Client: My target is a lipocalin-like domain-containing protein from Deefgea: MSQSSKPSMLGSWQLVTGECRDDSSGEQVQYQAVQCRSLKVLSETHFSFITYQGGEFYFAAGGRYCCEGEQYTEWLDFASHPSMQNREFVFQFRIEGDLWHNTRWENGVQVEHEIWRRLDAQ

The starting design is an antibody Fv: VH: EVQLQQSGPELVRPGASMKISCKASGYMLLGAYMNWVKQSHGKNLEWIGLIKEYPGSTSYNQKFKGKATLTVDKSSSTAYMELLSLTSEDSAVYYCARYDRFIDYHIILNYWGQGTTLTVSS VL: QAVVTQESALTTSPGETVTLTCRSSTGAYTKYHSANWVQEKPDHLFTGLIGGRGSLNPGVPARFSGSLIGDKAALTITGAQTEDEAIYFCALTAKGRQVFGGGTKLTVL

Modelled complex:
């Protein structure tokens, strides 16, 4: 599934913005408001990322990924928290120029929207 | 795997104070929430309050303000609840319940301690 | 202040699909609120099942799932087993507070 027919996922990506639903309030929360910074690196077959919150290490994971149609799937073969290992996460994705949009859906509701920018260009 | 180990059962006199410990093992996640819950004979669960492992801030159920004090010792991964001015109404089983919140993927996992039985005898 | 309501008791049979529900008095459970589910077995043994928005705890059998159905949070057991006989509590987490339901006793005959 990780072949040359994949779009330009290869490379380094920096989290630009995103939003999620805060489970305690039910409101949308912007990632910038919680000082979330993340770097994601993709090879042809694997991803890895490190996330910092408020200038401190928060979470890291890595593993296999696959793109098929409009779906981007990550398998967390490794995670900094053991309860997150071996989990699978499926996103709908699109790439518009140097921006990678990921959305995750649960029960027909968008629960996450991330925008990543490619770092290869100056 | 995250596991929570609470201190053993206690028999105390009315008017005393006591401290229940809850030691987390496995993995520590910055931003974890430690909740405390009281279970009375009627099987009712009452939320007492929470403490955030970082920065140590607390939130209490109004009913338990002045009765319970929550603290955490990050170096030993141990949370504490102190109960003051004990009466027979405080006889119950008390639980710590840790919520690991992952801003990435927006997942919340919860883990429960084995419970601590408190008997306040007159 | 919120009151969380659950069925007091439900009965099912091995292999059946059963759904437990959880409703808040302050409003409908919607896509914007989370519910946590915990199982209590004899001798005060509590096991976290669902931590929010359907997140399944590690080691919990795949037959358990959490969802929203209309204005309620739901715990579904697809293909119930005799060992699933237990008391199930839901908790609403809102505005930094937790409110527990009264628990549902599930009997598997």
């Amino acid at each position: 599934m990780s072949q040359s027919s994949k779009p330009s996922m290869l490379g380094s990506w920096q989290l630009v913005t995103g939003e999620c639903r805060d489970d305690s309030s039910g409101e949308q929360v912007q990632y910038q408001a919680v000082q979330c910074r993340s770097l994601k690196v993709l090879s042809e077959t694997h991803f890895s990322f490190i996330t910092y919150q408020g200038g401190e290490f928060y979470f890291a994971a890595g593993g296999r990924y696959c793109c098929e149609g409009e779906q981007y799937t990550e398998w967390l073969d490794f995670a900094s928290h053991p309860s997150m290992q071996n989990r699978e996460f499926v996103f709908q994705f699109r790439i518009e120029g140097d921006l990678w949009h990921n959305t995750r859906w649960e029960n027909g509701v968008q629960v996450e929207h991330e925008i990543w920018r490619r770092l290869d260009a100056q | 795997e995250v596991q929570l180990q609470q201190s053993g059962p206690e028999l105390v006199r009315p008017g005393a104070s006591m401290k229940i410990s809850c030691k987390a093992s496995g993995y520590m996640l910055l931003g974890a929430y430690m909740n405390w819950v009281k279970q009375s004979h009627g099987k009712n669960l009452e939320w007492i309050g929470l403490i955030k492992e970082y920065p140590g801030s607390t939130s209490y159920n109004q009913k338990f303000k002045g009765k319970a004090t929550l603290t955490v010792d990050k170096s030993s991964s141990t949370a504490y609840m102190e109960l003051l001015s004990l009466t027979s109404e405080d006889s119950a089983v008390y639980y710590c319940a840790r919520y690991d919140r992952f801003i990435d993927y927006h997942i919340i996992l919860n883990y429960w301690g084995q419970g601590t039985t408190l008997t306040v005898s007159s | 202040q919120a009151v969380v309501t659950q069925e007091s008791a439900l009965t099912t049979s091995p292999g059946e699909t059963v759904t437990l529900t959880c409703r808040s008095s302050t409003g409908a459970y919607t896509k914007y609120h989370s519910a946590n589910w915990v199982q209590e077995k004899p001798d005060h043994l509590f096991t976290g099942l669902i931590g929010g928005r359907g997140s399944l705890n590690p080691g919990v059998p795949a037959r358990f799932s959490g969802s929203l159905i209309g204005d309620k949070a739901a715990l579904t057991i697809t293909g119930a087993q005799t060992e699933d006989e237990a008391i199930y509590f839901c908790a609403l987490t809102a505005k930094g507070r937790q409110v527990f339901g009264g628990g549902t006793k599930l009997t598997v005959l």

How does it sit?

Consultant: Heavy CDR-H3 lies across the target's strands, with heavy Y105 among target F49, L76, M84, F89 and F91. Heavy Y27 rests near target P82, while light-chain loops meet target D23, S24 and V109. Numbering is sequential along each chain. All structures and binding effects here are predictions, with nothing made or measured.

Client: What does heavy Y99F do?

Consultant: It ranks about the same. Neither ring, in CDR-H3, holds a steady target contact, so the hydroxyl seems dispensable. The starting design remains the template, the best design so far.

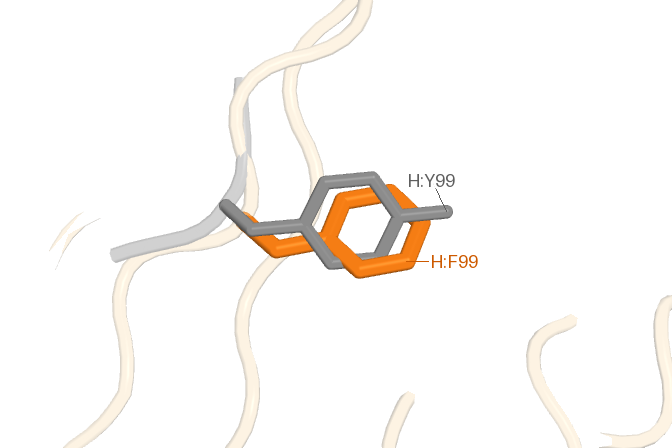
Heavy Y99F, with the old side chain gray and the new orange; target residues, blue in the close-ups, are too distant to appear here. Throughout, dashed lines are the polar contacts of just the one model drawn; some don't hold up in repeat predictions, and the text doesn't count them.

Client: And heavy Y27G?

Consultant: Predicted binding is essentially unchanged, so the template stays. Glycine gives up this CDR-H1 tyrosine's packing against target S80, H81 and P82, which apparently contributes little in this design.

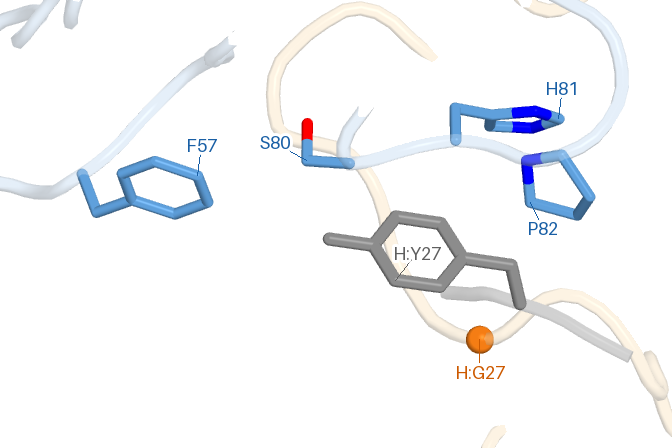
Heavy Y27G beside target S80, H81 and P82.

Client: What about heavy L30P + light K31T?

Consultant: This ranks better and becomes the template. In CDR-H1, proline settles against target Y58, which leucine only grazes. In CDR-L1, threonine keeps lysine's contact with target V109. The snugger proline may help, but the two effects cannot be separated.

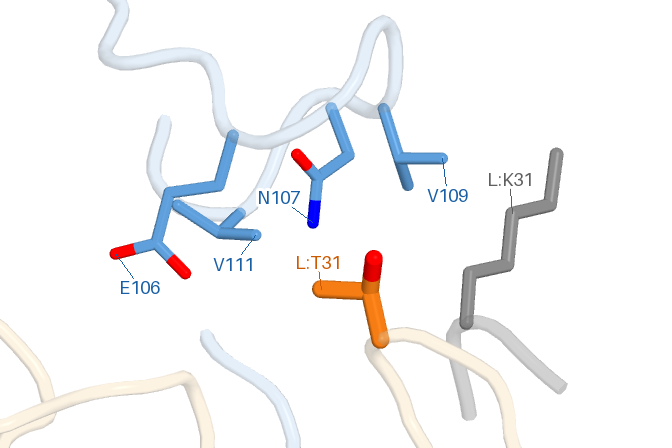
Light K31T near target E106, N107 and V109.

Client: How does heavy I107V fare?

Consultant: It is a predicted gain and carries forward. Both side chains lie against target M84 and F89, so the contacts do not explain it. Perhaps the smaller valine fits this hydrophobic patch more comfortably.

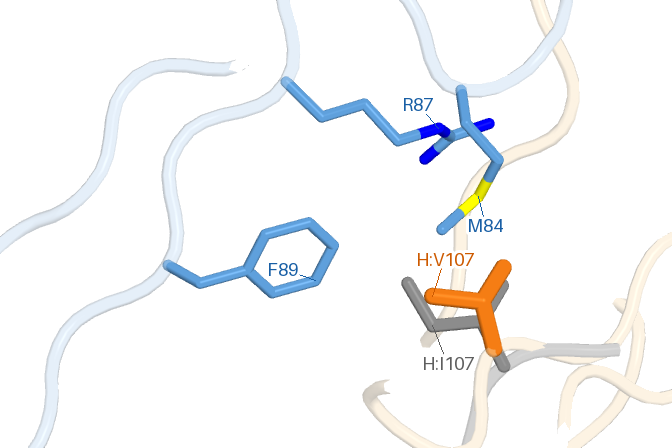
Heavy I107V with target M84, R87 and F89.

Client: And heavy H106I + light S34N?

Consultant: That ranks far worse and is dropped. Isoleucine still reaches target C20 and E112 but cannot make histidine's hydrogen bond to target Y31. In CDR-L1, asparagine loosens serine's contact with target D23. Either loss could matter.

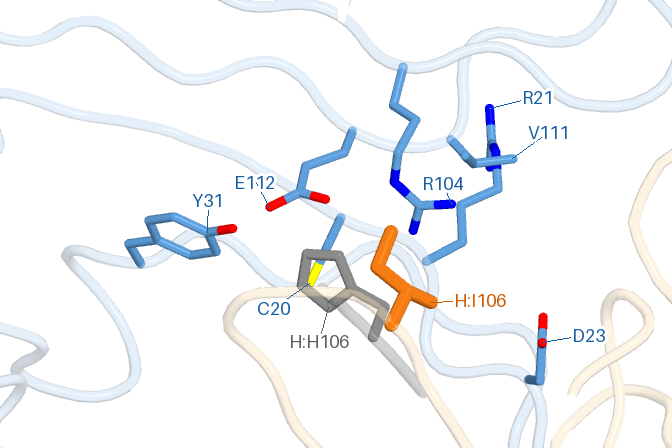
Heavy H106I among target C20, Y31, V111 and E112.

Client: What about heavy H106M + light K95N?

Consultant: The pair is predicted to weaken binding, so the template stands. Methionine keeps target C20 but loses Y31 and E112, while the CDR-L3 asparagine gains a backbone hydrogen bond to target S24. Heavy 106 may prefer a polar ring, though neither design isolates it.

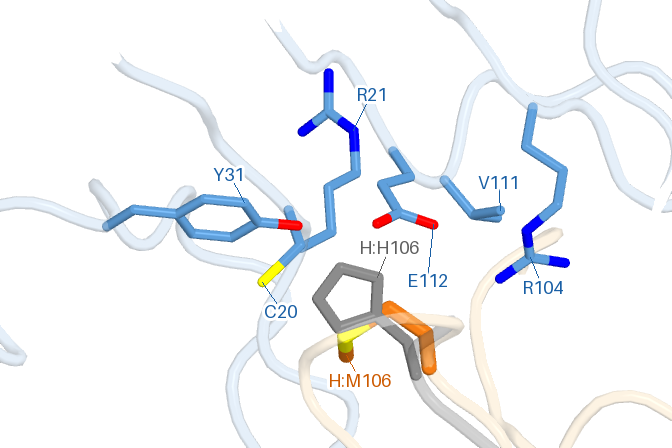
Heavy H106M near target C20, Y31 and E112.

Client: How about heavy F102L + D104H + L109F + light Y32S?

Consultant: Together they rank better and form the new template. Leucine trades target H81 for Y58 while keeping F59 and M84. Histidine preserves aspartate's hydrogen bond to target T51 and adds Y58 to its packing on F49 and F59. Phenylalanine covers target H81, S83 and M84, where the old leucine only brushes the surface. Light 32 is marginal before and after.

Heavy H106 also finds hydrogen bonds to target D23 and E106. Replacing an acid with a ring plausibly suits this aromatic surface, near acidic target E112 and E114, but no single substitution can take the credit.

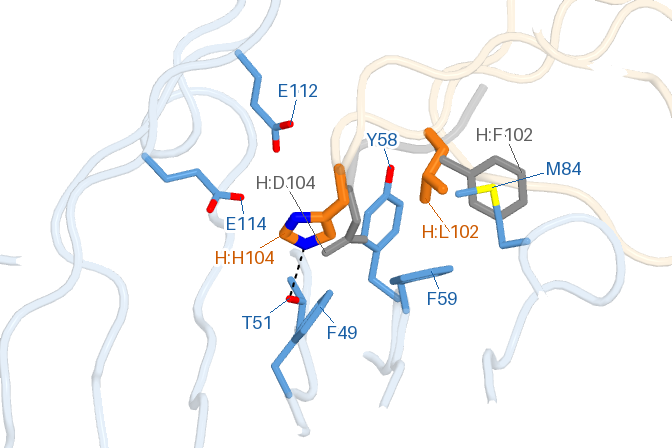
Heavy D104H and F102L with target F49, T51, Y58, F59 and M84.

Client: What does heavy Y105F do?

Consultant: It brings a predicted loss and is not kept. Without the hydroxyl, the hydrogen bond to target E74 disappears. The pose shifts, also costing backbone hydrogen bonds to target R104 and E112 and packing on F49 and F91. The hydroxyl probably holds the ring in place within its hydrophobic pocket.

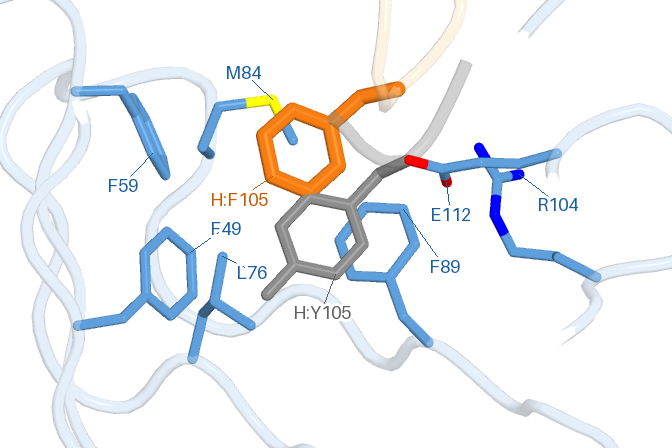
Heavy Y105F among target F49, L76, M84 and F89.

Client: And heavy H104Q + Y105F + F109Y + light P58T?

Consultant: This design ranks far worse and is discarded. The pose moves, and glutamine leaves target F49, T51 and F59, hydrogen-bonding to Y58 instead. Phenylalanine again lacks the bond to target E74. Tyrosine hydrogen-bonds to target H81 and S83 but loses M84, and the CDR-L2 threonine gives up proline's contact with target S83. The drop exceeds that of heavy Y105F alone, so the other substitutions probably add to the cost.

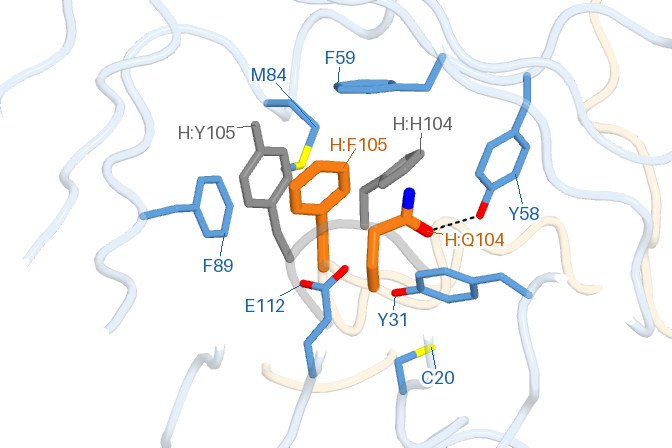
Heavy Y105F and H104Q near target Y31, Y58, F59 and F89.

Client: What about heavy P30L + H104P?

Consultant: It ranks worse, leaving the template as it is. Leucine meets target Q53 instead of Y58. Proline at heavy 104 loses target F49 and the hydrogen bond to T51, and only skims Y58 and F59. That fits a need for polarity and packing there, although undoing heavy P30 may contribute.

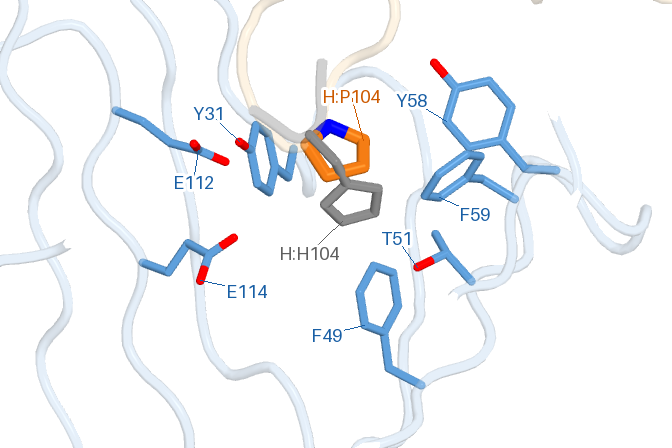
Heavy H104P near target F49, T51, Y58 and F59.

Client: How does heavy H106Y compare?

Consultant: It ranks level with the template, which keeps histidine. Tyrosine replaces hydrogen bonds to target D23, E106 and the R21 backbone with one to D22, and lies against C20 and D23. A ring that can hydrogen-bond seems to serve, even with different partners.

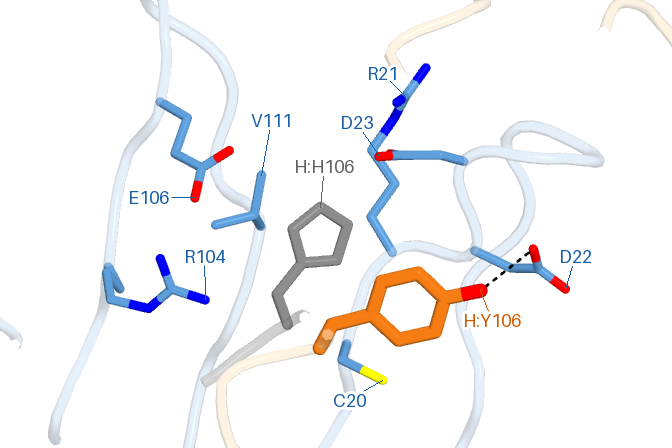
Heavy H106Y with target C20, R21, D22, D23 and E106.

Client: And heavy Y27S?

Consultant: This is a predicted loss, so tyrosine stays. Serine abandons the packing on target S80, H81 and P82, along with a hydrogen bond to the S80 backbone. Glycine is tolerated in the starting design, where that bond is absent, so the ring's value may depend on the template.

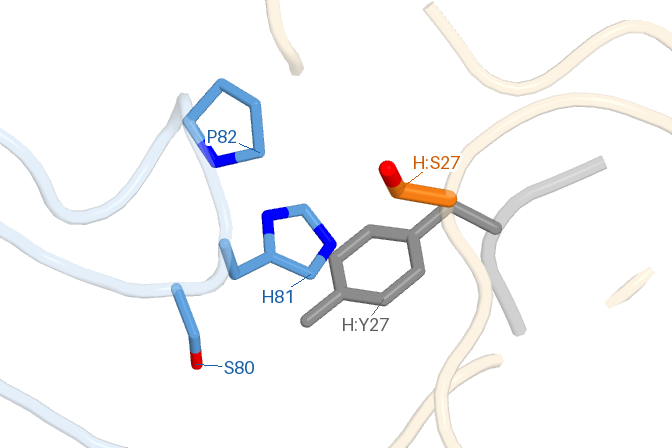
Heavy Y27S beside target S80, H81 and P82.

Client: What about heavy P30D + Y105S?

Consultant: It ranks far worse and is set aside. The complex cannot be placed reliably, so the new contacts are unknown. The substitutions remove the proline against target Y58 and the ring filling the pocket by target F89. Given heavy Y105F, I suspect the missing ring, but aspartate may share the blame.

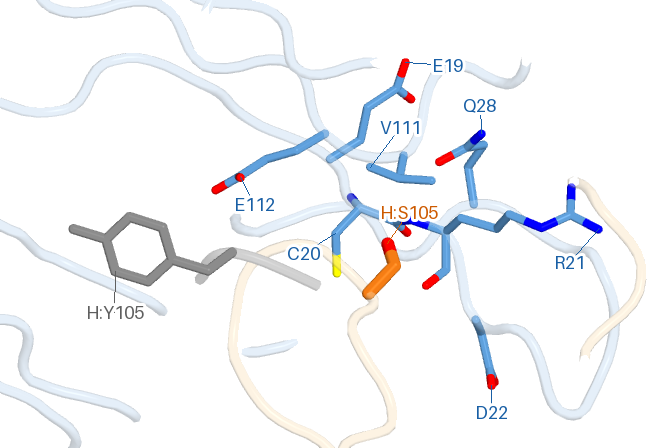
Heavy Y105S, with the variant laid onto the template's pose, and target C20, R21, V111 and E112 drawn.

Client: And heavy Y105A?

Consultant: Alanine is predicted to weaken binding greatly and is not adopted. Only target M84 and F89 remain of tyrosine's partners, the pose shifts, and heavy I103 and H104 lose packing too. Since phenylalanine costs less, both ring and hydroxyl appear to matter.

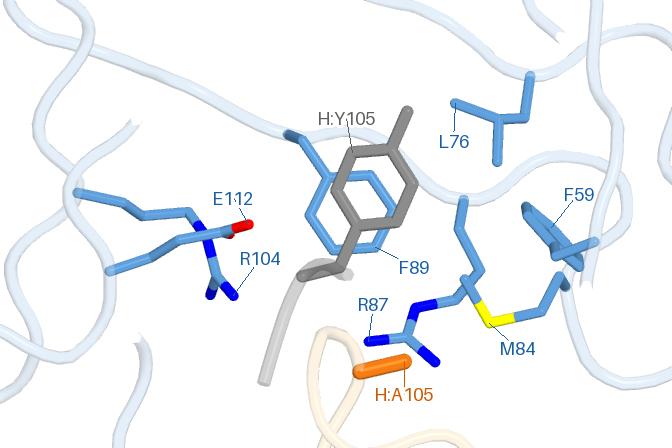
Heavy Y105A with target F59, L76, M84 and F89.

Client: How about heavy L102F + light K95L?

Consultant: The pair ranks worse, and the template holds. Phenylalanine regains target H81 but loses Y58, while heavy H104 and Y105 both lose target F59. The larger ring may crowd its neighbours. However, leucine at light 95 also forfeits lysine's faint contact with target S24 and S25, so the cause is uncertain.

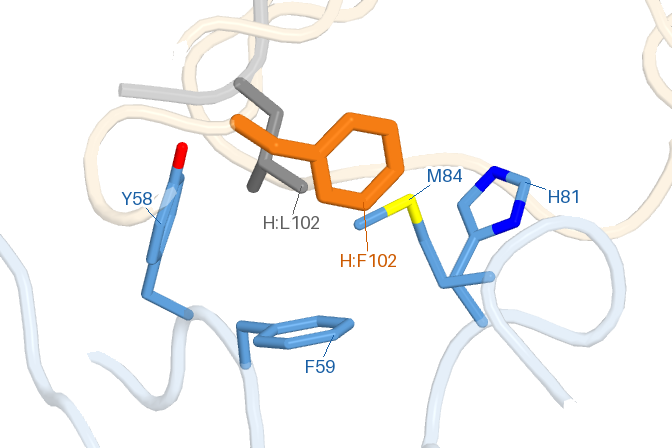
Heavy L102F near target Y58, F59, H81 and M84.

Client: What does heavy R101Q + light R53T do?

Consultant: It is predicted to strengthen binding and becomes the template. Glutamine hydrogen-bonds to target D22 and the D23 backbone, in a region the heavy-chain arginine only grazes. In CDR-L2, threonine gives up target V109 and just reaches N107. Heavy Y33 gains a hydrogen bond to target D23, and heavy K52 a salt bridge to D22. Better pairing with this acidic stretch may explain the gain, though neither substitution is isolated.

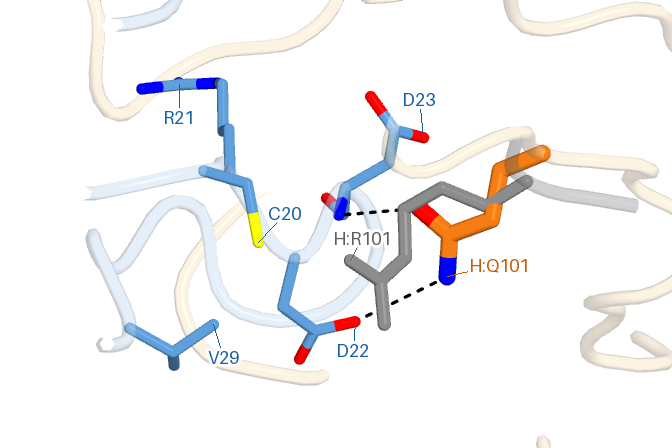
Heavy R101Q beside target R21, D22 and D23.

Client: Which design is best overall?

Consultant: That one, which ranks far better than the start and has a confidently predicted interface. It carries heavy L30P + R101Q + F102L + D104H + I107V + L109F and light K31T + Y32S + R53T.

Its sequence is: VH: EVQLQQSGPELVRPGASMKISCKASGYMLPGAYMNWVKQSHGKNLEWIGLIKEYPGSTSYNQKFKGKATLTVDKSSSTAYMELLSLTSEDSAVYYCARYDQLIHYHVIFNYWGQGTTLTVSS VL: QAVVTQESALTTSPGETVTLTCRSSTGAYTTSHSANWVQEKPDHLFTGLIGGTGSLNPGVPARFSGSLIGDKAALTITGAQTEDEAIYFCALTAKGRQVFGGGTKLTVL

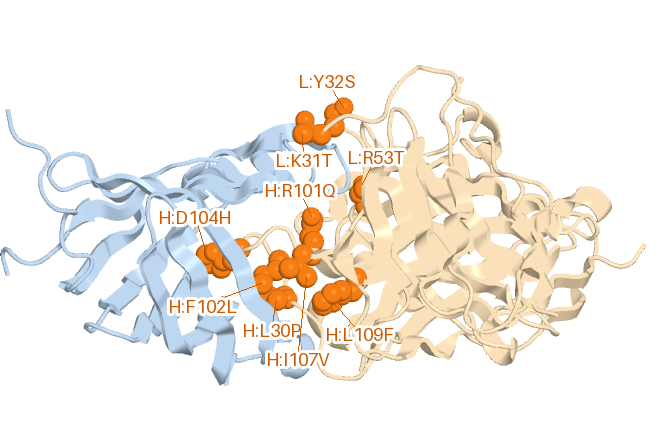
The final complex, with the target pale blue, the binder pale orange and side chains that differ from the start as orange spheres.

Client: So what does this target want from a binder?

Consultant: The predictions favor an interface carried by CDR-H3. The clearest preference is tyrosine at heavy 105, filling the hydrophobic pocket and hydrogen-bonding to target E74. Valine is preferred to isoleucine at heavy 107, against target M84 and F89. Heavy 106 accepts a polar ring, either histidine or tyrosine.

Evidence from combined substitutions supports histidine at heavy 104 for target T51 and its aromatic neighbours, leucine at heavy 102 and proline at heavy 30 against target Y58, and phenylalanine at heavy 109 over target S83 and M84. It also favors glutamine at heavy 101 for target D22 and D23.

The predictions argue against shrinking heavy 105 or removing its hydroxyl, and against serine at heavy 27 once tyrosine bonds to target S80. More tentatively, they disfavor isoleucine or methionine at heavy 106, and substitutions at heavy 104 that give up target T51.